# Mutating a nanobody against a GCN5-related N-acetyltransferase

The target, a GCN5-related N-acetyltransferase from Alphaproteobacteria: MTDATPRATLKGALDRHVATLVAMATPDWPISADHCFLRVAYDNAMGDRWDQAARRPAWRHLPLDRLAVAVDILARIAAEGLPLLAALNTISLDYRRRHAHALRHHP

The starting nanobody: QVQLQESGGGLVQAGGSLRLSCAASGRTSSIYAMGWFRQAPGKEREFVAAIVWINGLTKYVDSVKGRFTISRDNSKNTVYLEMNSLKPEDTAVYYCGATSSFTPDLSDLSVYGYWGQGTQVTVSS

Backbone model:
Amino acid sequence: MTDATPRATLKGALDRHVATLVAMATPDWPISADHCFLRVAYDNAMGDRWDQAARRPAWRHLPLDRLAVAVDILARIAAEGLPLLAALNTISLDYRRRHAHALRHHP
Amino acid sequence: QVQLQESGGGLVQAGGSLRLSCAASGRTSSIYAMGWFRQAPGKEREFVAAIVWINGLTKYVDSVKGRFTISRDNSKNTVYLEMNSLKPEDTAVYYCGATSSFTPDLSDLSVYGYWGQGTQVTVSS
């Protein structure tokens, strides 16, 4: 218990929330895989495509305050369900679409 | 329905400071983000600053970066704009806006569905 770092503690919470969401997912949900839930949480925590600013894996490289927000986002999705998930998934995909478009215009 | 009420405007000399407040009431749990926009006479309403409730991230127009700070008090459903180093060019009616739309572009005027009445800020030289 006393050996856990703040980052390791957040990683544990992240994993638990992801497992909960995977178990909750229904065919009506736009995503159901663990890496999709993580993308949604990390992108929204960063306000942009997370892997533009940080190296993989995100849980080791995101600022601690942003990792804490990502955990909170997953917890909120678990509490509120499809409406919040769908909205945040759309925002995450919009970030990624905008980066893909911008790269094609800046060789 | 969300109702927004601005306050804190006034007359101030260049270099001075003002703090604007925007209190939200009604169905405030639906708010995704709140922002400040301003409109000078004869000009279109322009984005100033915004804050996202879920992640606390902010966006500023370049001309106010380093001078203005947006913040929120979660317990009061209130957003603040601390304006420092004010310039005559900052003279405008400042409007508080709120959106329930989840958007990656906080500066897009069209996503804000709720507006206050505005508060005048006048910066004299």
């Amino acid at each position: 218990m006393t050996d856990a770092t703040p980052r390791a503690t957040l990683k544990g919470a992240l994993d638990r929330h992801v497992a909960t969401l995977v178990a909750m997912a229904t065919p009506d949900w736009p995503i159901s895989a663990d890496h999709c839930f993580l993308r949604v949480a990390y992108d929204n925590a960063m306000g942009d495509r997370w892997d533009q600013a940080a190296r993989r894996p995100a849980w080791r490289h995101l600022p601690l305050d942003r990792l804490a927000v990502a955990v909170d986002i997953l917890a909120r999705i678990a509490a509120e369900g499809l409406p919040l998930l769908a909205a945040l998934n759309t925002i995450s995909l919009d970030y990624r679409r905008r980066h893909a478009h911008a790269l094609r215009h800046h060789p | 329905q969300v109702q927004l009420q601005e306050s804190g405007g006034g007359l101030v000399q260049a270099g001075g400071s003002l703090r604007l407040s925007c209190a939200a009431s009604g169905r405030t749990s639906s708010i995704y983000a709140m922002g400040w926009f301003r409109q000078a006479p004869g000009k279109e309403r322009e984005f100033v600053a915004a804050i996202v409730w879920i992640n606390g991230l902010t966006k500023y127009v370049d001309s106010v970066k380093g001078r203005f700070t947006i913040s929120r008090d979660n317990s009061k459903n209130t957003v603040y704009l601390e304006m420092n180093s004010l310039k005559p060019e900052d003279t405008a009616v400042y409007y508080c806006g709120a959106t329930s739309s989840f958007t990656p572009d906080l500066s897009d005027l069209s996503v804000y569905g709720y507006w206050g009445q505005g508060t005048q800020v006048t910066v004299s030289s």

The site is largely helical. The nanobody's Tyr32 (CDR1) and Phe102 (CDR3) rest on target Ile91. In CDR2, Ile54 lies against target Ile73, Arg76 and Leu88, while Asn55 hydrogen-bonds to the backbone of target Asn44 and, through its own backbone, to target Arg66. Numbering runs sequentially along each chain, not by an antibody scheme.

Every structure and outcome here is a computed prediction, not a laboratory measurement. Each mutant is compared with the working design, the best so far, which is initially the starting nanobody.

## Arginine in place of Ser101

This mutant's predicted affinity comes out far behind the working design's. Ser101, in CDR3, has no stable contact with the target, yet with arginine the nanobody cannot be placed reliably. The contacts do not explain the loss.

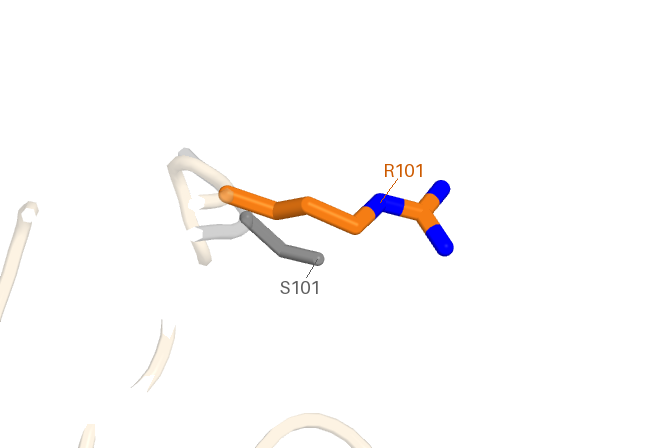
Arginine in place of Ser101, overlaid on the earlier pose, with no target residue close enough to draw; close-ups show old side chains gray, new ones orange and target residues blue. The close-ups each come from a single predicted structure, whose polar contacts are dashed; only those that persist from model to model count as bonds in the text.

## Arginine in place of Ser101, valine in place of Pro104

The prediction for this pair is sharply reduced binding. Pro104, in CDR3, only grazes target Arg98, and the mutant finds no dependable pose. Arginine alone already does this, so we learn little about valine.

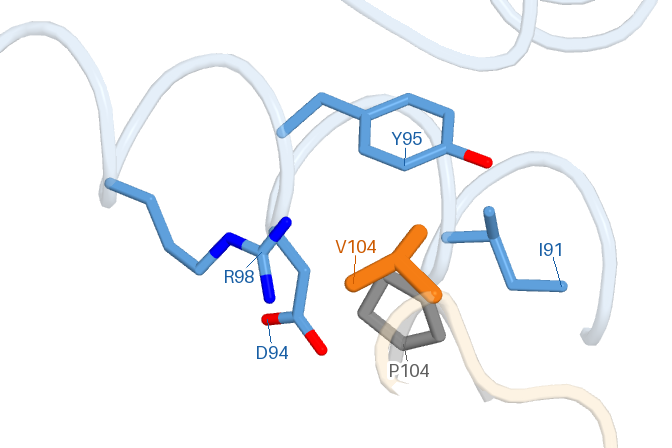
Valine in place of Pro104, overlaid on the earlier pose near target Ile91, Asp94, Tyr95 and Arg98.

## Phenylalanine in place of Tyr32

This mutation brings a large loss of predicted affinity. Tyr32 leans on target Ile91, and phenylalanine keeps the ring, but the binding mode becomes uncertain. The missing hydroxyl may support the nanobody's own loops, though no contact shows this.

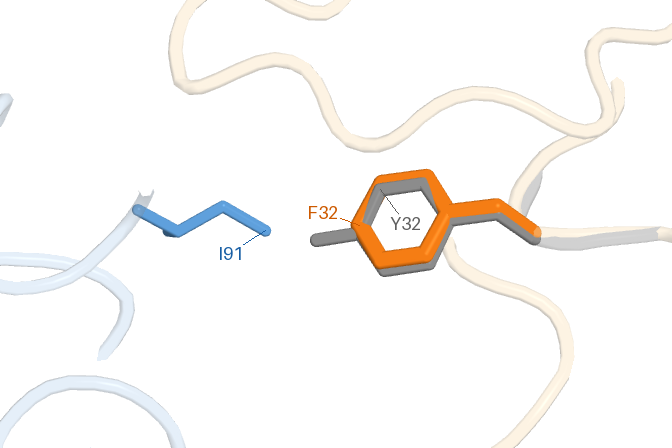
Phenylalanine in place of Tyr32, overlaid on the earlier pose beside target Ile91.

## Glutamate in place of Leu57

The computed verdict is strongly detrimental. Leu57, in CDR2, brushes target Ala45, Met46, Gly47 and Arg66. Glutamate could in principle pair with that arginine, but no convincing complex emerges. Charge may be unwelcome beside the nonpolar alanine and methionine.

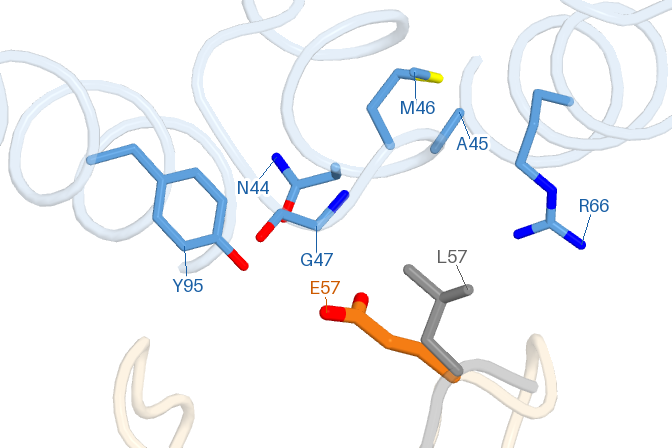
Glutamate in place of Leu57, overlaid on the earlier pose near target Ala45, Met46, Gly47 and Arg66.

## Histidine in place of Asn55

In simulations, this mutant binds far less favorably than the working design. Asn55 bonds to target Asn44 and Arg66, whereas histidine leaves the pose unresolved. Its ring can form hydrogen bonds too, but probably not with the geometry of asparagine's compact amide.

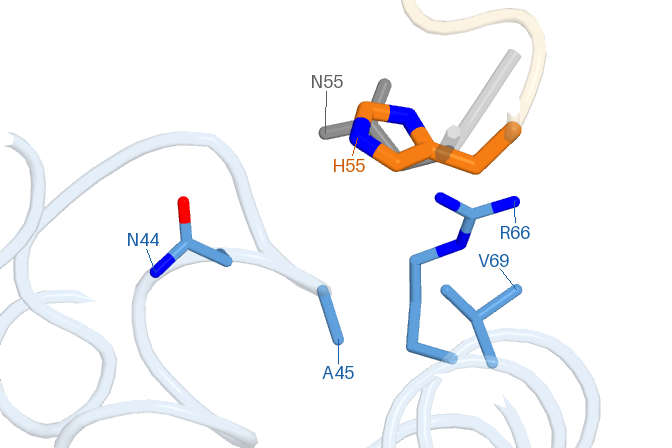
Histidine in place of Asn55, overlaid on the earlier pose near target Asn44, Ala45, Arg66 and Val69.

## Tryptophan in place of Leu57

With this mutation, recognition of the target is expected to deteriorate severely. Leucine's light touch around target Met46 gives way to no reliable fit. Tryptophan is hydrophobic, so charge cannot be the whole story here; shape probably matters too.

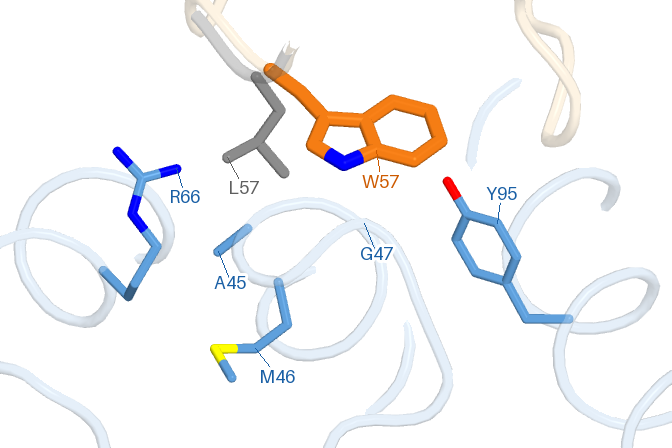
Tryptophan in place of Leu57, overlaid on the earlier pose near target Met46, Gly47, Arg66 and Tyr95.

## Proline in place of Ile54, glutamate in place of Asp105

Predicted affinity falls far behind, and the nanobody has no settled position. Ile54 covers target Ile73, Arg76 and Leu88, while Asp105, in CDR3, makes no lasting contact. Proline's shorter reach and constrained backbone make it the likelier cause, but the mutations are not separated.

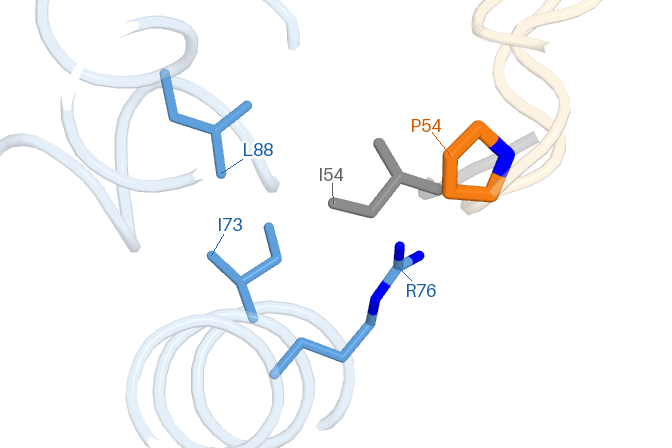
Proline in place of Ile54, overlaid on the earlier pose near target Ile73, Arg76 and Leu88.

## Lysine in place of Asn55

The prediction is much weaker binding, with no trustworthy pose. Like histidine, lysine probably cannot reproduce asparagine's bond to the backbone of target Asn44. It also brings positive charge near target Arg66.

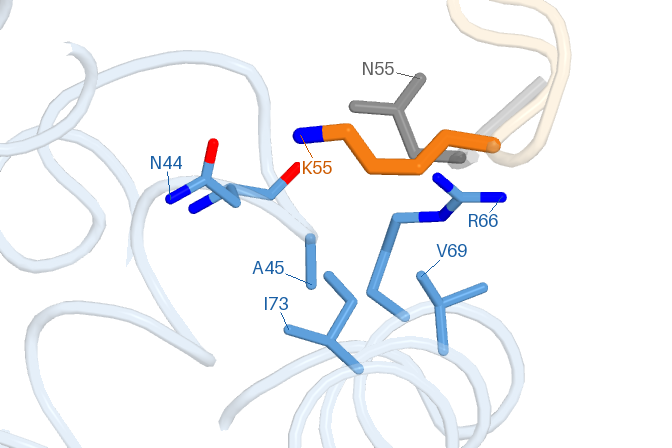
Lysine in place of Asn55, overlaid on the earlier pose near target Asn44, Arg66, Val69 and Ile73.

## Valine in place of Ile54, leucine in place of Phe102

Together these give a steep drop in predicted affinity. Ile54 meets the patch around target Ile73, and Phe102 meets target Ile91, but the mutant's placement is unclear. Both replacements are hydrophobic but smaller, so lost packing at either position could be responsible.

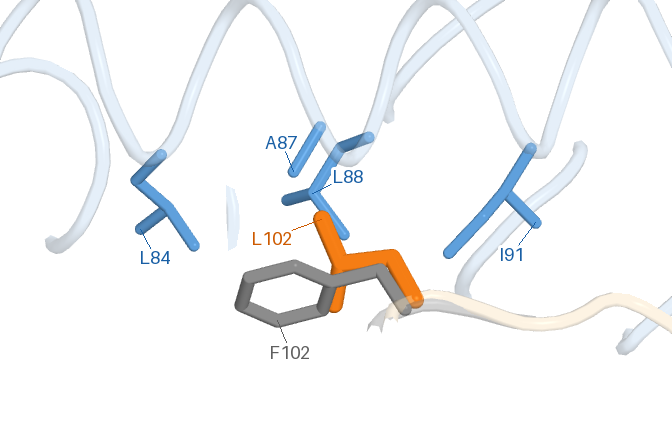
Leucine in place of Phe102, overlaid on the earlier pose near target Leu84, Ala87, Leu88 and Ile91.

## Tyrosine in place of Leu57

The modelled effect is highly detrimental, and again no clear complex forms. With glutamate and both aromatics faring poorly, the space beside target Met46 and Arg66 seems to suit a moderate aliphatic side chain, however light leucine's contact.

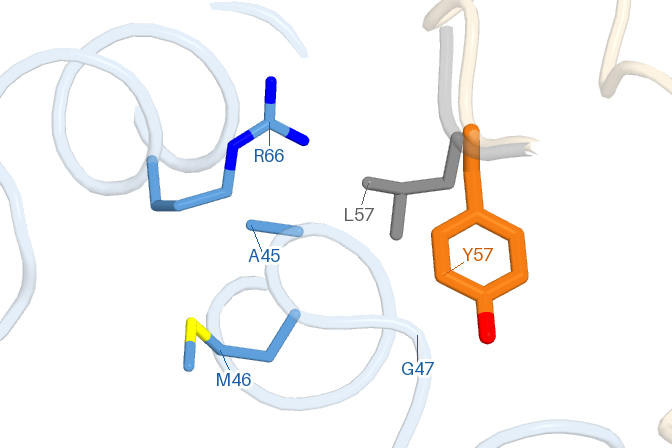
Tyrosine in place of Leu57, overlaid on the earlier pose near target Ala45, Met46, Gly47 and Arg66.

## Phenylalanine in place of Tyr32, tyrosine in place of Asn55

The simulated mutant binds much less favorably. Neither the old packing on target Ile91 nor the bonds to target Asn44 and Arg66 can be confirmed, since the pose is uncertain. Phe32 is damaging alone, so tyrosine's share is unknown.

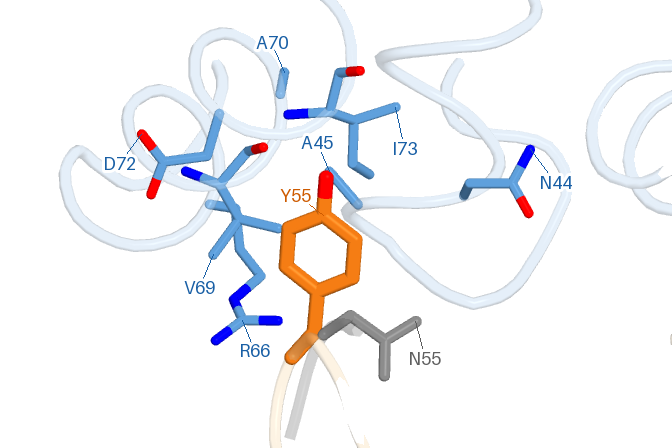
Tyrosine in place of Asn55, overlaid on the earlier pose near target Asn44, Arg66, Val69 and Ile73.

## Asparagine in place of Val52, valine in place of Pro104

With both mutations, recognition is predicted to improve, and this mutant becomes the working design. Position 52, in CDR2, has no stable target contact before or after. Where Pro104 only skimmed target Arg98, Val104 nestles against target Ile91, Tyr95 and Arg98. Its branched, nonpolar side chain suits the isoleucine, the aromatic ring and the arginine's hydrocarbon stem.

The rest of the interface adjusts. Phe102 gains target Leu88, while Tyr32 leaves target Ile91 and Ile54 leaves target Arg76 and Leu88. Valine's packing is a plausible source of the gain, but neither mutation is tested alone. Its earlier poor showing came alongside Arg101, which may have masked a benefit.

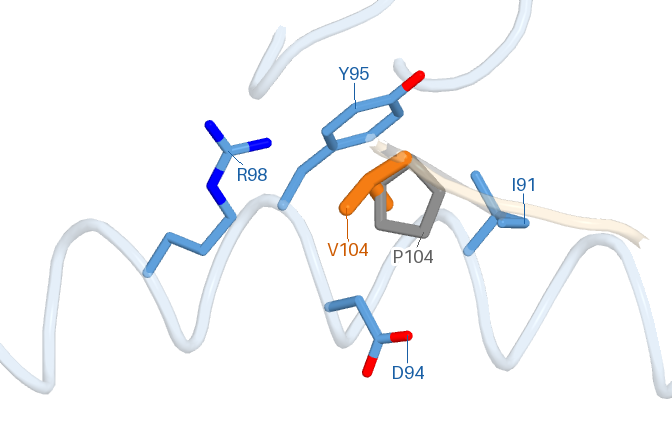
Valine in place of Pro104, with target Ile91, Asp94, Tyr95 and Arg98.

## Glutamate in place of Ile54, tyrosine in place of Phe102

Against the new working design, predicted affinity comes out far behind, without a credible pose. Ile54 now rests on target Ile73, and Phe102 on target Leu84, Ala87, Leu88 and Ile91. Both patches are nonpolar, so burying either a carboxylate or a hydroxyl could be costly.

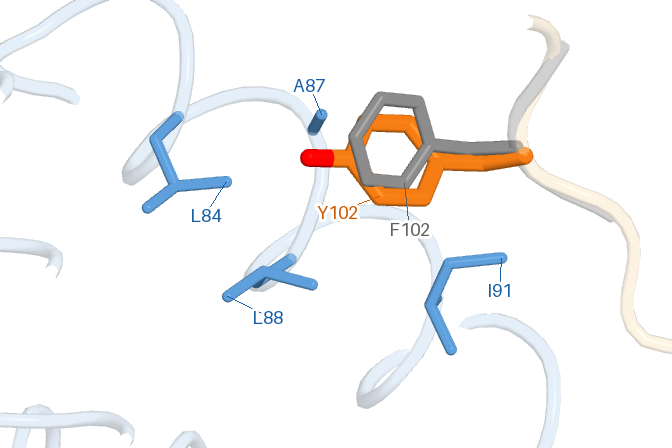
Tyrosine in place of Phe102, overlaid on the earlier pose near target Leu84, Ala87, Leu88 and Ile91.

## Proline in place of Thr58

The prediction is enhanced binding, so Pro58 joins Asn52 and Val104 in the working design. Neither threonine nor proline holds a contact with the target from this CDR2 position. Proline may steady the neighboring loop by restricting its backbone, but the contacts offer no explanation.

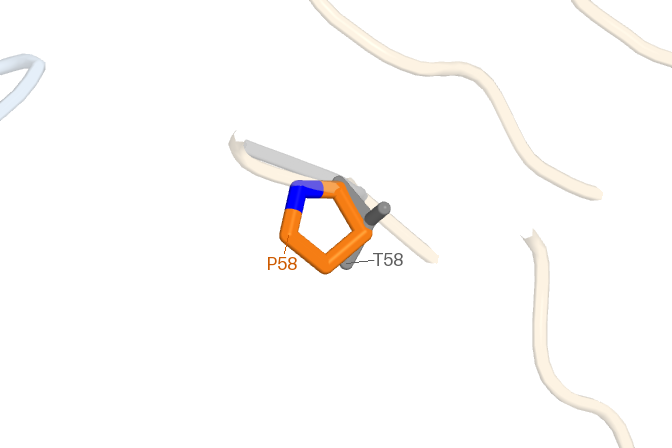
Proline in place of Thr58, with no target residue close enough to draw.

## Asparagine in place of Thr103

This mutation causes a large loss of predicted affinity. Thr103, in CDR3, just reaches target Ile91, and asparagine sits more fully against it. However, Val104 loses target Ile91 and Tyr95, and Leu57 loses its packing on target Met46. The mutant apparently trades well-matched hydrophobic contacts for a polar group on a nonpolar surface.

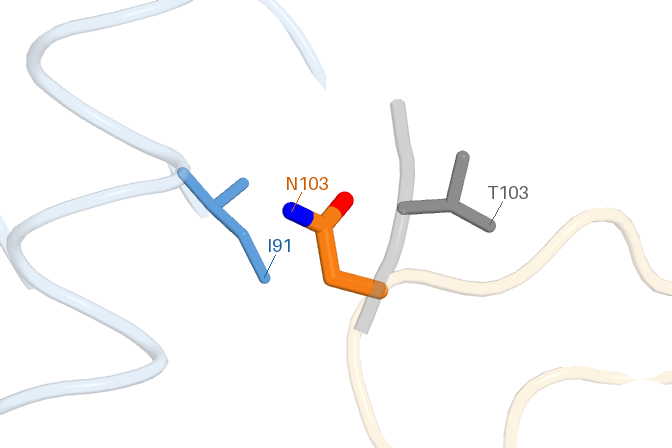
Asparagine in place of Thr103, beside target Ile91.

## Lysine in place of Ile54, proline in place of Asn55

With this pair, recognition is expected to deteriorate greatly, and no firm pose remains. Lysine puts a charge where Ile54 meets target Ile73. Proline lacks both the side-chain amide and the backbone NH of Asn55, which bonds to target Asn44 and Arg66 and rests on target Ala45. Either mutation could explain the loss.

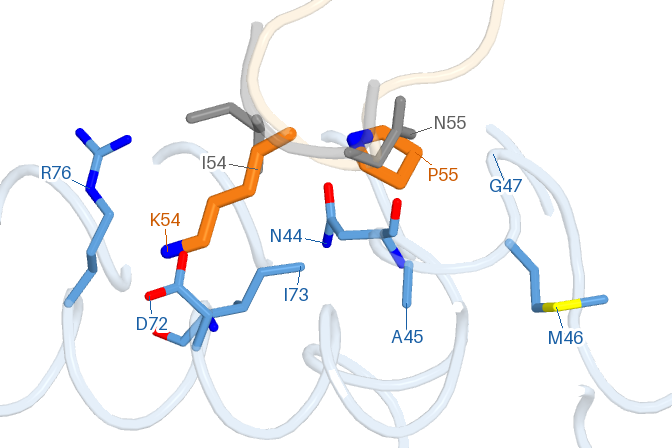
Lysine in place of Ile54 and proline in place of Asn55, overlaid on the earlier pose near target Asn44, Ala45, Ile73 and Arg76.

## The final design

The best design carries asparagine in place of Val52, proline in place of Thr58 and valine in place of Pro104. It is predicted to bind far better than the starting nanobody, with a confidently modelled interface.

Its sequence: QVQLQESGGGLVQAGGSLRLSCAASGRTSSIYAMGWFRQAPGKEREFVAAINWINGLPKYVDSVKGRFTISRDNSKNTVYLEMNSLKPEDTAVYYCGATSSFTVDLSDLSVYGYWGQGTQVTVSS

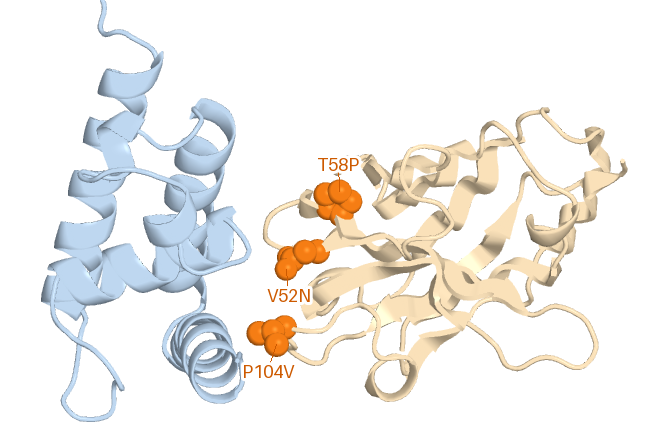
The final complex, with the target pale blue, the nanobody pale orange and the changed side chains as orange spheres.

## What this target wants from a binder

The predictions favor nonpolar CDR3 side chains along the helix bearing target Ile91. Phe102 covers target Leu84, Ala87, Leu88 and Ile91, while Val104 meets target Ile91, Asp94, Tyr95 and Arg98.

In CDR2, they favor the compact amide of Asn55, which bonds to the backbone of target Asn44 while its own backbone engages target Arg66. Aliphatic residues flank it: Ile54 on target Ile73, and Leu57 on target Met46 and Arg66. Pro58 helps without a steady contact, and Asn52 is supported only in combination with Val104.

The predictions disfavor histidine or lysine at nanobody position 55, glutamate or large aromatics at 57, arginine at 101, asparagine at 103 and, in the starting design, phenylalanine at 32. Replacing Ile54 or Phe102 also looks risky, although those mutations appear only in double mutants.